The target is a WGR domain-containing protein.

Target sequence: MSRSLCLTRQCLGLVTRIECVIKPLAGDNGRWTLLCAAGMSGAQPSAVKAQGPFYGPSVAEEALTAIAESLALQGYVECSEAPIWRLHLQAELRRVNGERHNPSGPFQRHPETDGQS

Starting binder sequence: SRRRTLRFLQRAARDLEAEGFRRFGLRGGDRITPEKLDEIREFLLEKVREDADARELIEQFVFLMYLMNDPRITFRIFLRALQRMVRQYAAAR

Predicted complex (target, then binder):
Amino acid sequence: MSRSLCLTRQCLGLVTRIECVIKPLAGDNGRWTLLCAAGMSGAQPSAVKAQGPFYGPSVAEEALTAIAESLALQGYVECSEAPIWRLHLQAELRRVNGERHNPSGPFQRHPETDGQS
Amino acid sequence: SRRRTLRFLQRAARDLEAEGFRRFGLRGGDRITPEKLDEIREFLLEKVREDADARELIEQFVFLMYLMNDPRITFRIFLRALQRMVRQYAAAR
Repeated sequence: MSRSLCLTRQCLGLVTRIECVIKPLAGDNGRWTLLCAAGMSGAQPSAVKAQGPFYGPSVAEEALTAIAESLALQGYVECSEAPIWRLHLQAELRRVNGERHNPSGPFQRHPETDGQS
Repeated sequence: SRRRTLRFLQRAARDLEAEGFRRFGLRGGDRITPEKLDEIREFLLEKVREDADARELIEQFVFLMYLMNDPRITFRIFLRALQRMVRQYAAAR
């Protein structure tokens, strides 16, 4: 089960937005990541980040909850709007999975072929 | 006033760009460590200390950069994001 969160804060005519989601990492090994995108009043986020790995979805949910509580103290409120940076978060997930994309072990990988097809 | 706040923000961004190497030892491609982010925060807040609205915008901007703590962010990326926030403030009316 993936949980997502959108938080916003008005700041003098600008809207600060943070979108987070927890997702399982590739490899089916119980590892999860927390993906976040943040920005001020832009169609593009100013930063996108993955945190983890977290061992188990409950640990990742605790991390998300802690971020939400910290943002609430800073005046952020949860929004019900549809996410606008879903593609940016998916791209970050692919990047994180690609950095660890060596499922065959150290002796089986062809150096110049990542099997992207 | 809104015009005064904008002037403080514009000056802070210009001063950071102009003094990045001399004051912080940062070239555009250098990554920003948490320690350098603290130094840049103090610099920006001092530049806008007399304007409460500019201080609030700078504090929120830097808070997001702390929250993300992305080790891939370089000084150039930081500066462009700051300049983008200032331009969006100018256009927001």

All structures and binding effects described here are computed predictions, and none has been measured in an experiment.

## Step 1: positions 64, 68 and 72

Changing the binder from L to A at position 64, M to R at position 68 and R to M at position 72 gives a variant that scores far below the start. Originally, L64 lies against the target's T16, I18, G39 and M40, M68 covers target strand residues C36 to A38 and A47 to K49, and R72 forms a salt bridge with the target's E92. The variant cannot be placed reliably, and no single substitution can be blamed. The start remains the working design.

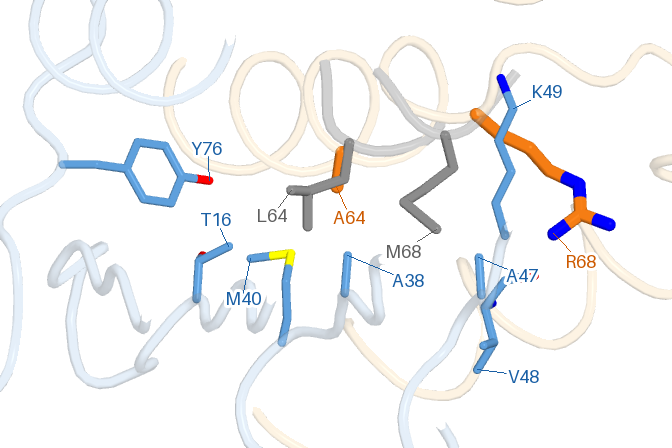
M to R at position 68 and L to A at position 64, overlaid on the earlier pose, with old side chains gray, new ones orange and target residues, including T16, M40 and K49, blue. Each close-up shows one of several predicted models, with close polar atoms joined by dashes; a bond that most other predictions lack is treated as absent in the text.

## Step 2: position 67

L to F at position 67 scores far above the working design and is carried forward. The leucine, on binder helix 3, meets only the target's L71. The ring also reaches the target's I18 and I67, and its backbone hydrogen-bonds to the target's K49. Phenylalanine probably fills a hydrophobic hollow between strand and helix that leucine leaves partly empty.

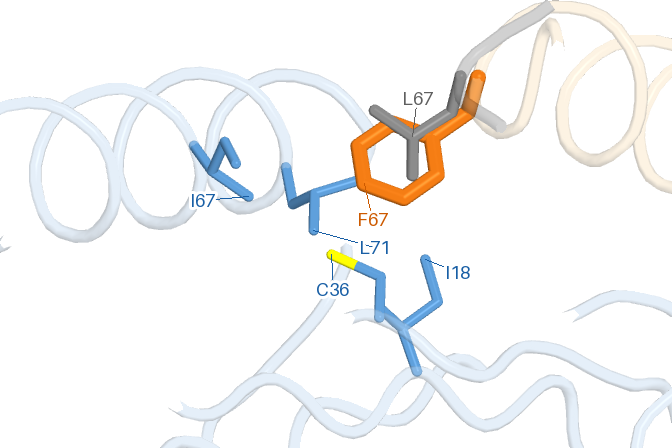
L to F at position 67, with target residues I18, C36, I67 and L71.

## Step 3: position 56

With E to A at position 56, the binder scores above the working design and replaces it. The helix 3 glutamate pairs with the target's R9 and rests on C11, whereas alanine only grazes C11 and L12. Binder Q88 also shifts from the target's S41 to M40. The salt bridge appears dispensable, though the contacts do not explain the gain.

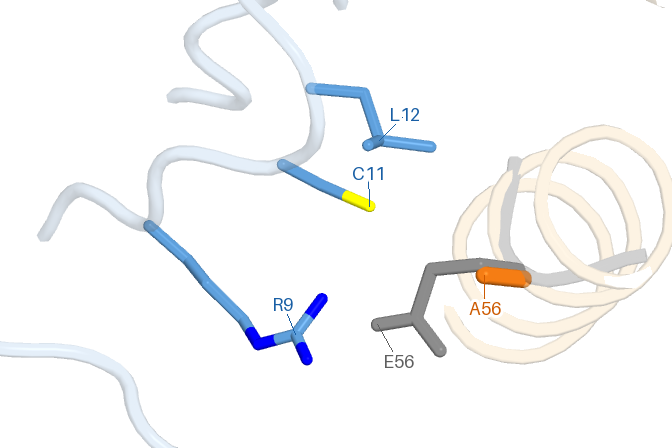
E to A at position 56, near the target's R9, C11 and L12.

## Step 4: position 64

L to D at position 64 scores far below the working design. Aspartate gains a salt bridge to the target's R9 and a hydrogen bond to Y76, but gives up leucine's packing on T16, I18, A38 and G39. The polar contacts seem a poor exchange for covering this largely nonpolar face of the sheet.

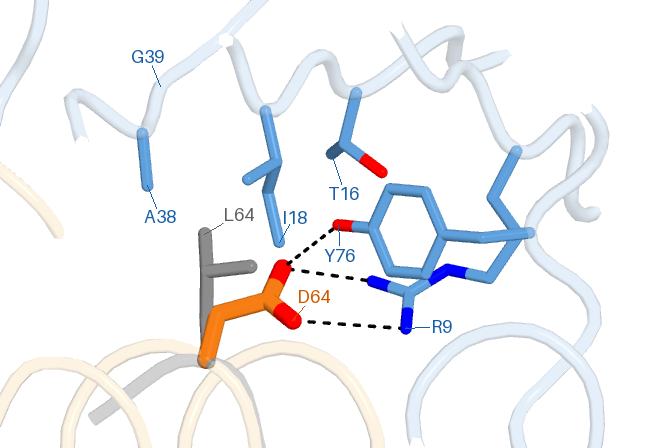
L to D at position 64, with target residues R9, T16, I18 and Y76.

## Step 5: position 57

The substitution of L to E at position 57 also scores far below the working design. This helix 3 leucine nestles among the target's C11, L12 and L14, and with glutamate there is no dependable model of the complex. Burying a carboxylate among those nonpolar groups is probably too costly.

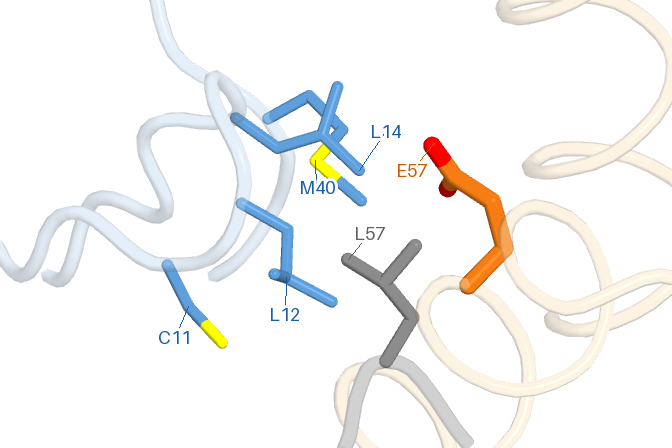
L to E at position 57, beside the target's C11, L12 and L14.

## Step 6: position 68

M to T at position 68 scores below the working design. Methionine stretches from helix 3 across the target's C36, A38, A47, V48 and K49. Threonine keeps the backbone hydrogen bond to K49 but packs only against A47, and binder F67 loses its own bond to K49. The short, branched side chain apparently cannot span both strands.

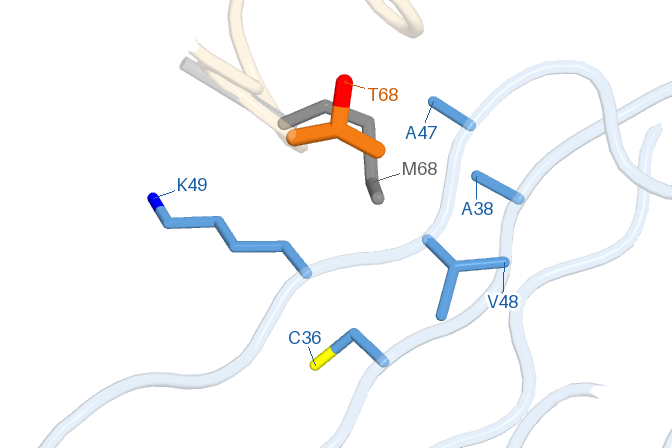
M to T at position 68, with target residues C36, A38, A47 and K49.

## Step 7: position 72

After R to L at position 72, the binder scores far below the working design. This loop arginine bridges to the target's E92 and hydrogen-bonds to the V48 backbone, despite lying against the like-charged R95. Leucine can do neither and contacts the target's Q108 instead, so the loss of a polar anchor is the likely cause.

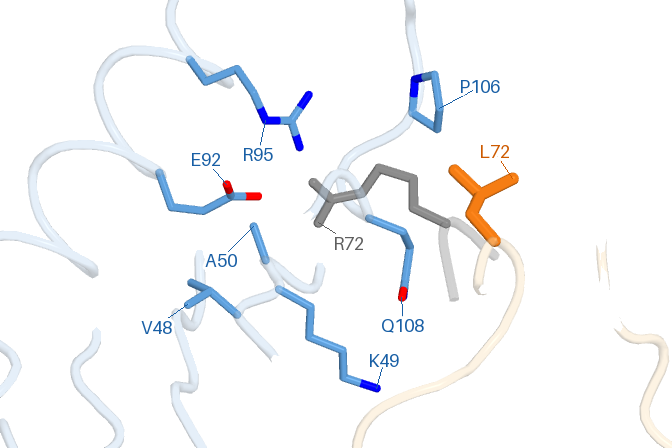
R to L at position 72, among the target's V48, E92, R95 and Q108.

## Step 8: position 84

R to E at position 84 scores above the working design and is kept. On binder helix 4, arginine only brushes the target's Q44, P45 and S46, while glutamate settles against A43 in a target loop. No salt bridge appears, so the benefit may come from removing a poorly seated arginine more than from adding negative charge.

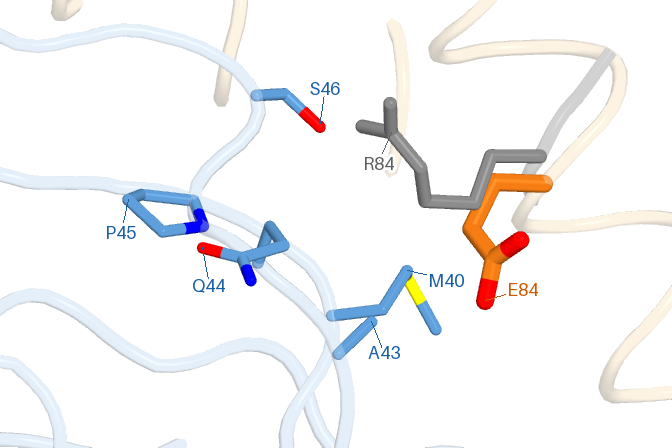
R to E at position 84, with target residues M40 and A43 to S46.

## Step 9: positions 53, 60 and 85

Together, D to E at position 53, Q to L at position 60 and M to L at position 85 score far below the working design. Beforehand, D53 touches the target's L12, Q60 hydrogen-bonds to its R9, and M85 leans on its L14 and M40. The variant has no trustworthy placement. Leucine cannot reproduce glutamine's side-chain hydrogen bonds, but any of the substitutions could contribute.

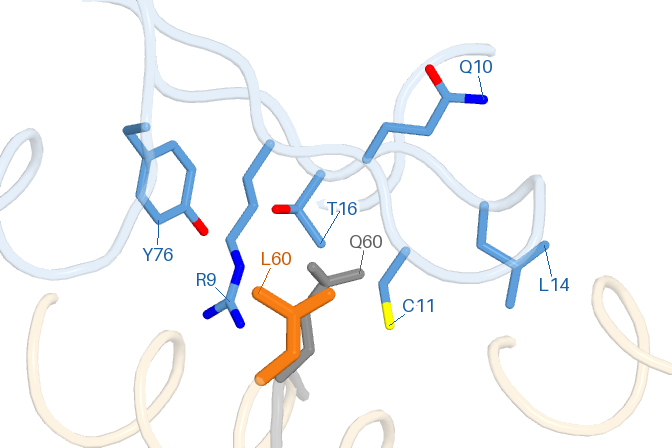
Q to L at position 60, near the target's R9, L14 and T16.

## Step 10: positions 63, 64 and 66

The combination of F to D at position 63, L to M at position 64 and Y to R at position 66 scores above the working design, and all three are carried forward. Position 63 trades packing on the target's L71, Q74 and Y76 for a salt bridge with R9. Binder M64 keeps the target's A38 and G39, leaves I18, and picks up T16 and M40. Position 66 has no consistent contact in either form.

Binder Q60 also rearranges, hydrogen-bonding to the target's T16 and the backbone of R9 and L14, while binder M68 and R72 lose their hydrogen bonds to the target's K49 and V48. The credit belongs to the set as a whole.

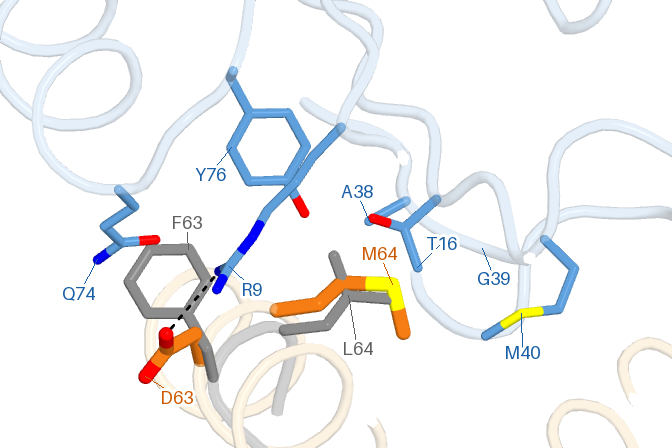
L to M at position 64 and F to D at position 63, with target residues R9, T16, M40 and Y76.

## Step 11: position 34

P to S at position 34 scores about level with the working design and is not kept. Neither residue, on binder helix 2, holds a contact with the target, which probably explains the indifference.

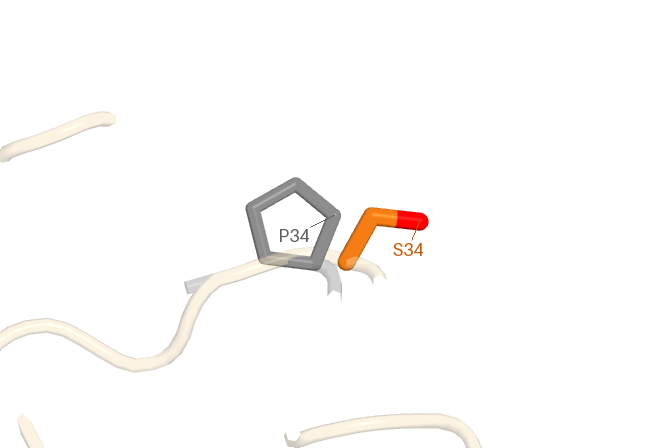
P to S at position 34, with no target residue near enough to draw.

## Step 12: position 57

With L to F at position 57, the binder scores far below the working design. Of leucine's target partners C11, L12 and L14, the ring retains only L14, and binder M64 and E84 both come away from the target's M40. Hydrophobicity alone seems insufficient here, and leucine's shape probably matters too.

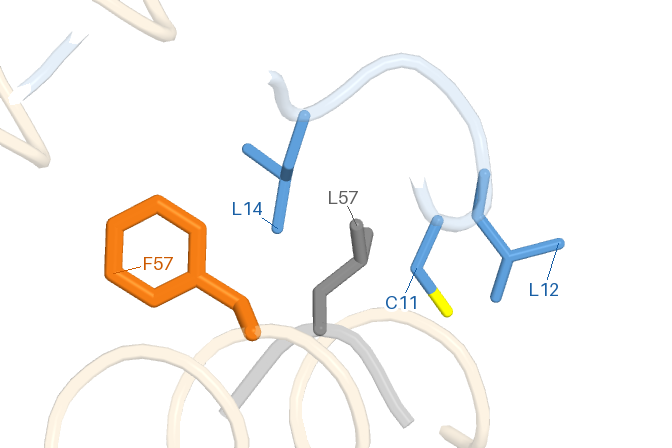
L to F at position 57, beside the target's C11, L12 and L14.

## Step 13: positions 56, 57 and 61

A to V at position 56, L to F at position 57 and F to T at position 61 jointly score far below the working design. Valine meets the target's C11, and position 61 loses its faint touch on the target's M40. Binder F57 reaches L14 and M40 but again abandons C11 and L12. Given step 12, that ring could account for the drop, and its neighbours do not rescue it.

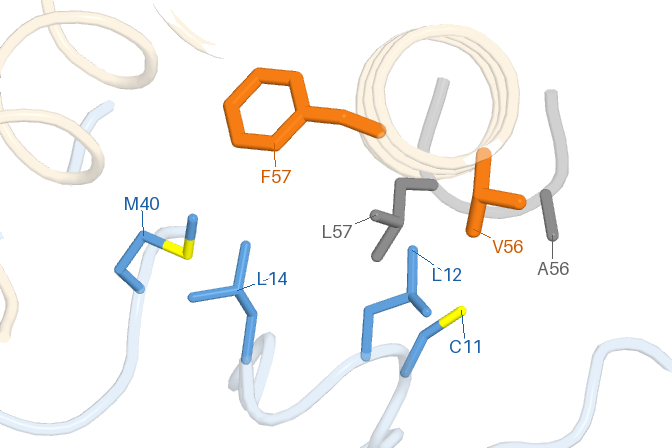
L to F at position 57 and A to V at position 56, with target residues C11, L12, L14 and M40.

## Step 14: positions 70, 72 and 77

A variant with D to L at position 70, R to W at position 72 and I to S at position 77 scores below the working design. Binder D70 lies against the target's K49, R72 pairs with its E92, and I77 skims its S46, but none of the replacements makes a lasting contact. This fits a need for arginine at 72, although the effects cannot be separated.

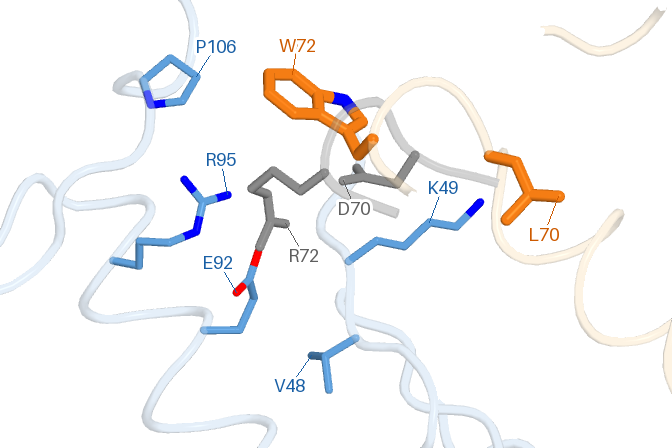
R to W at position 72 and D to L at position 70, near the target's K49, E92 and R95.

## Step 15: position 67

F to I at position 67 scores far below the working design. Isoleucine keeps the target's I18 and L71 and the backbone bond to K49, and adds Q74, but misses the target's C36 and I67. As with leucine, a smaller aliphatic group seems unable to fill this hollow as the ring does.

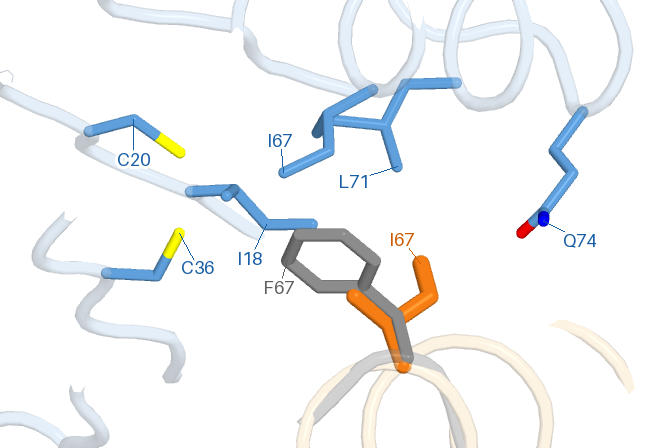
F to I at position 67, with target residues I18, C36, I67, L71 and Q74.

## Step 16: position 64

Changing M to Y at position 64 gives a binder that scores far below the working design. Tyrosine still covers the target's T16, A38 and G39 but loses M40, and binder Q60 releases the target backbone at R9 and L14. The rigid ring may be too bulky for a site that accepts leucine or methionine.

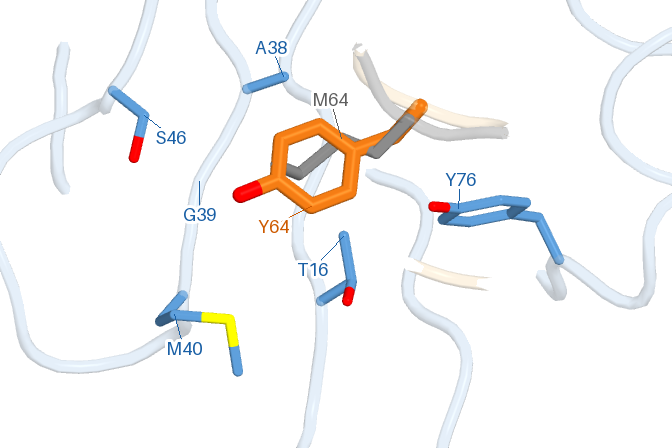
M to Y at position 64, over the target's T16, A38, G39 and M40.

## Step 17: position 53

D to E at position 53 scores about the same as the working design, so aspartate stays. Both acids rest on the target's L12 from helix 3. This tolerance suggests that the drop in step 9 owes more to position 60 or 85, although the surrounding sequence differs.

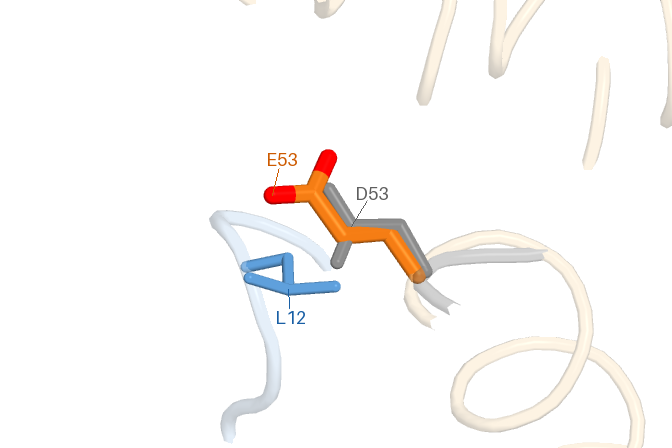
D to E at position 53, next to the target's L12.

## Step 18: position 84

E to W at position 84 scores roughly on a par with the working design and is not adopted. Glutamate contacts the target's M40 and A43, while tryptophan hydrogen-bonds to the M40 backbone and lies against G42. Quite different side chains can apparently engage this loop, with no requirement for negative charge.

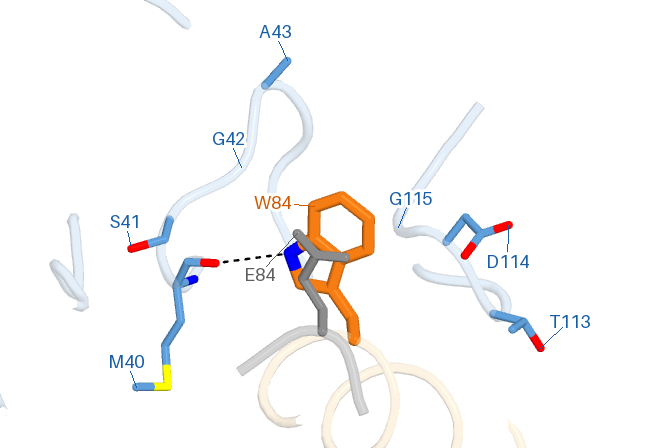
E to W at position 84, with target residues M40 to A43.

## Step 19: position 60

With Q to Y at position 60, the binder scores about even with the working design, and glutamine is retained. Tyrosine keeps glutamine's hydrogen-bond partners, adds bonds to the target backbone at V15 and T16, and spreads onto Q10, C11 and L14. Binder M64 meanwhile loses the target's M40, which may offset the gain. More contacts need not mean stronger predicted binding.

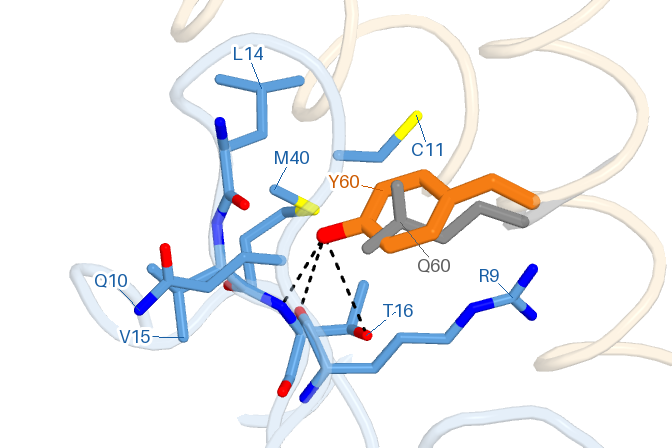
Q to Y at position 60, among the target's R9, C11, L14, V15 and T16.

## What this target wants

The best design is the one from step 10, which scores far above the start and has a confidently predicted interface. It carries the substituted residues A56, D63, M64, R66, F67 and E84.

Final sequence: SRRRTLRFLQRAARDLEAEGFRRFGLRGGDRITPEKLDEIREFLLEKVREDADARALIEQFVDMMRFMNDPRITFRIFLRALQEMVRQYAAAR

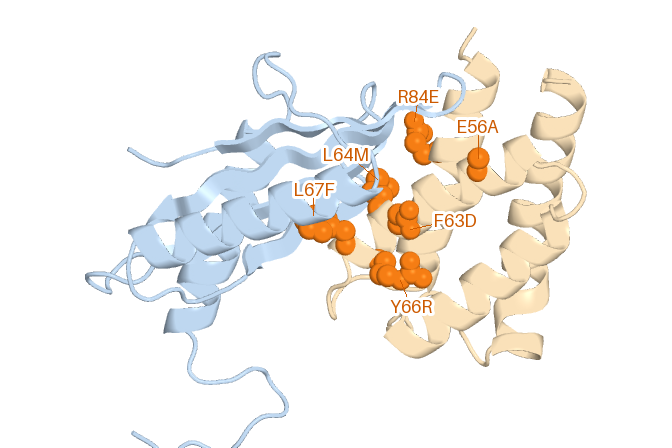
The whole final complex, with the target pale blue, the binder pale orange and side chains that differ from the start as orange spheres.

The predictions favor a helix that lays well-fitted hydrophobic side chains across the target's sheet. Binder position 57 prefers leucine against the target's C11, L12 and L14. Position 64 suits methionine or leucine over the target's A38 and G39. Position 67 prefers phenylalanine among the target's I18, C36, I67 and L71, and position 68 favors a long methionine spanning neighbouring strands.

Around that core, the models favor arginine at 72 facing the target's E92, and a hydrogen-bonding glutamine or tyrosine at 60 near its R9 and T16. Aspartate at 63 pairs with the target's R9, though it is tested only in combination. From helix 4, binder E84, M85 and Q88 gather around the target's M40. Alanine does better than glutamate at 56, position 84 accepts glutamate or tryptophan, and positions 34 and 53 tolerate the changes tried.

Predicted binding suffers from an acid or an aromatic ring at 57 or 64, a smaller side chain at 67 or 68, or a hydrophobic replacement for R72. The fit of each side chain to its own patch appears to count for more than added bulk or an extra salt bridge.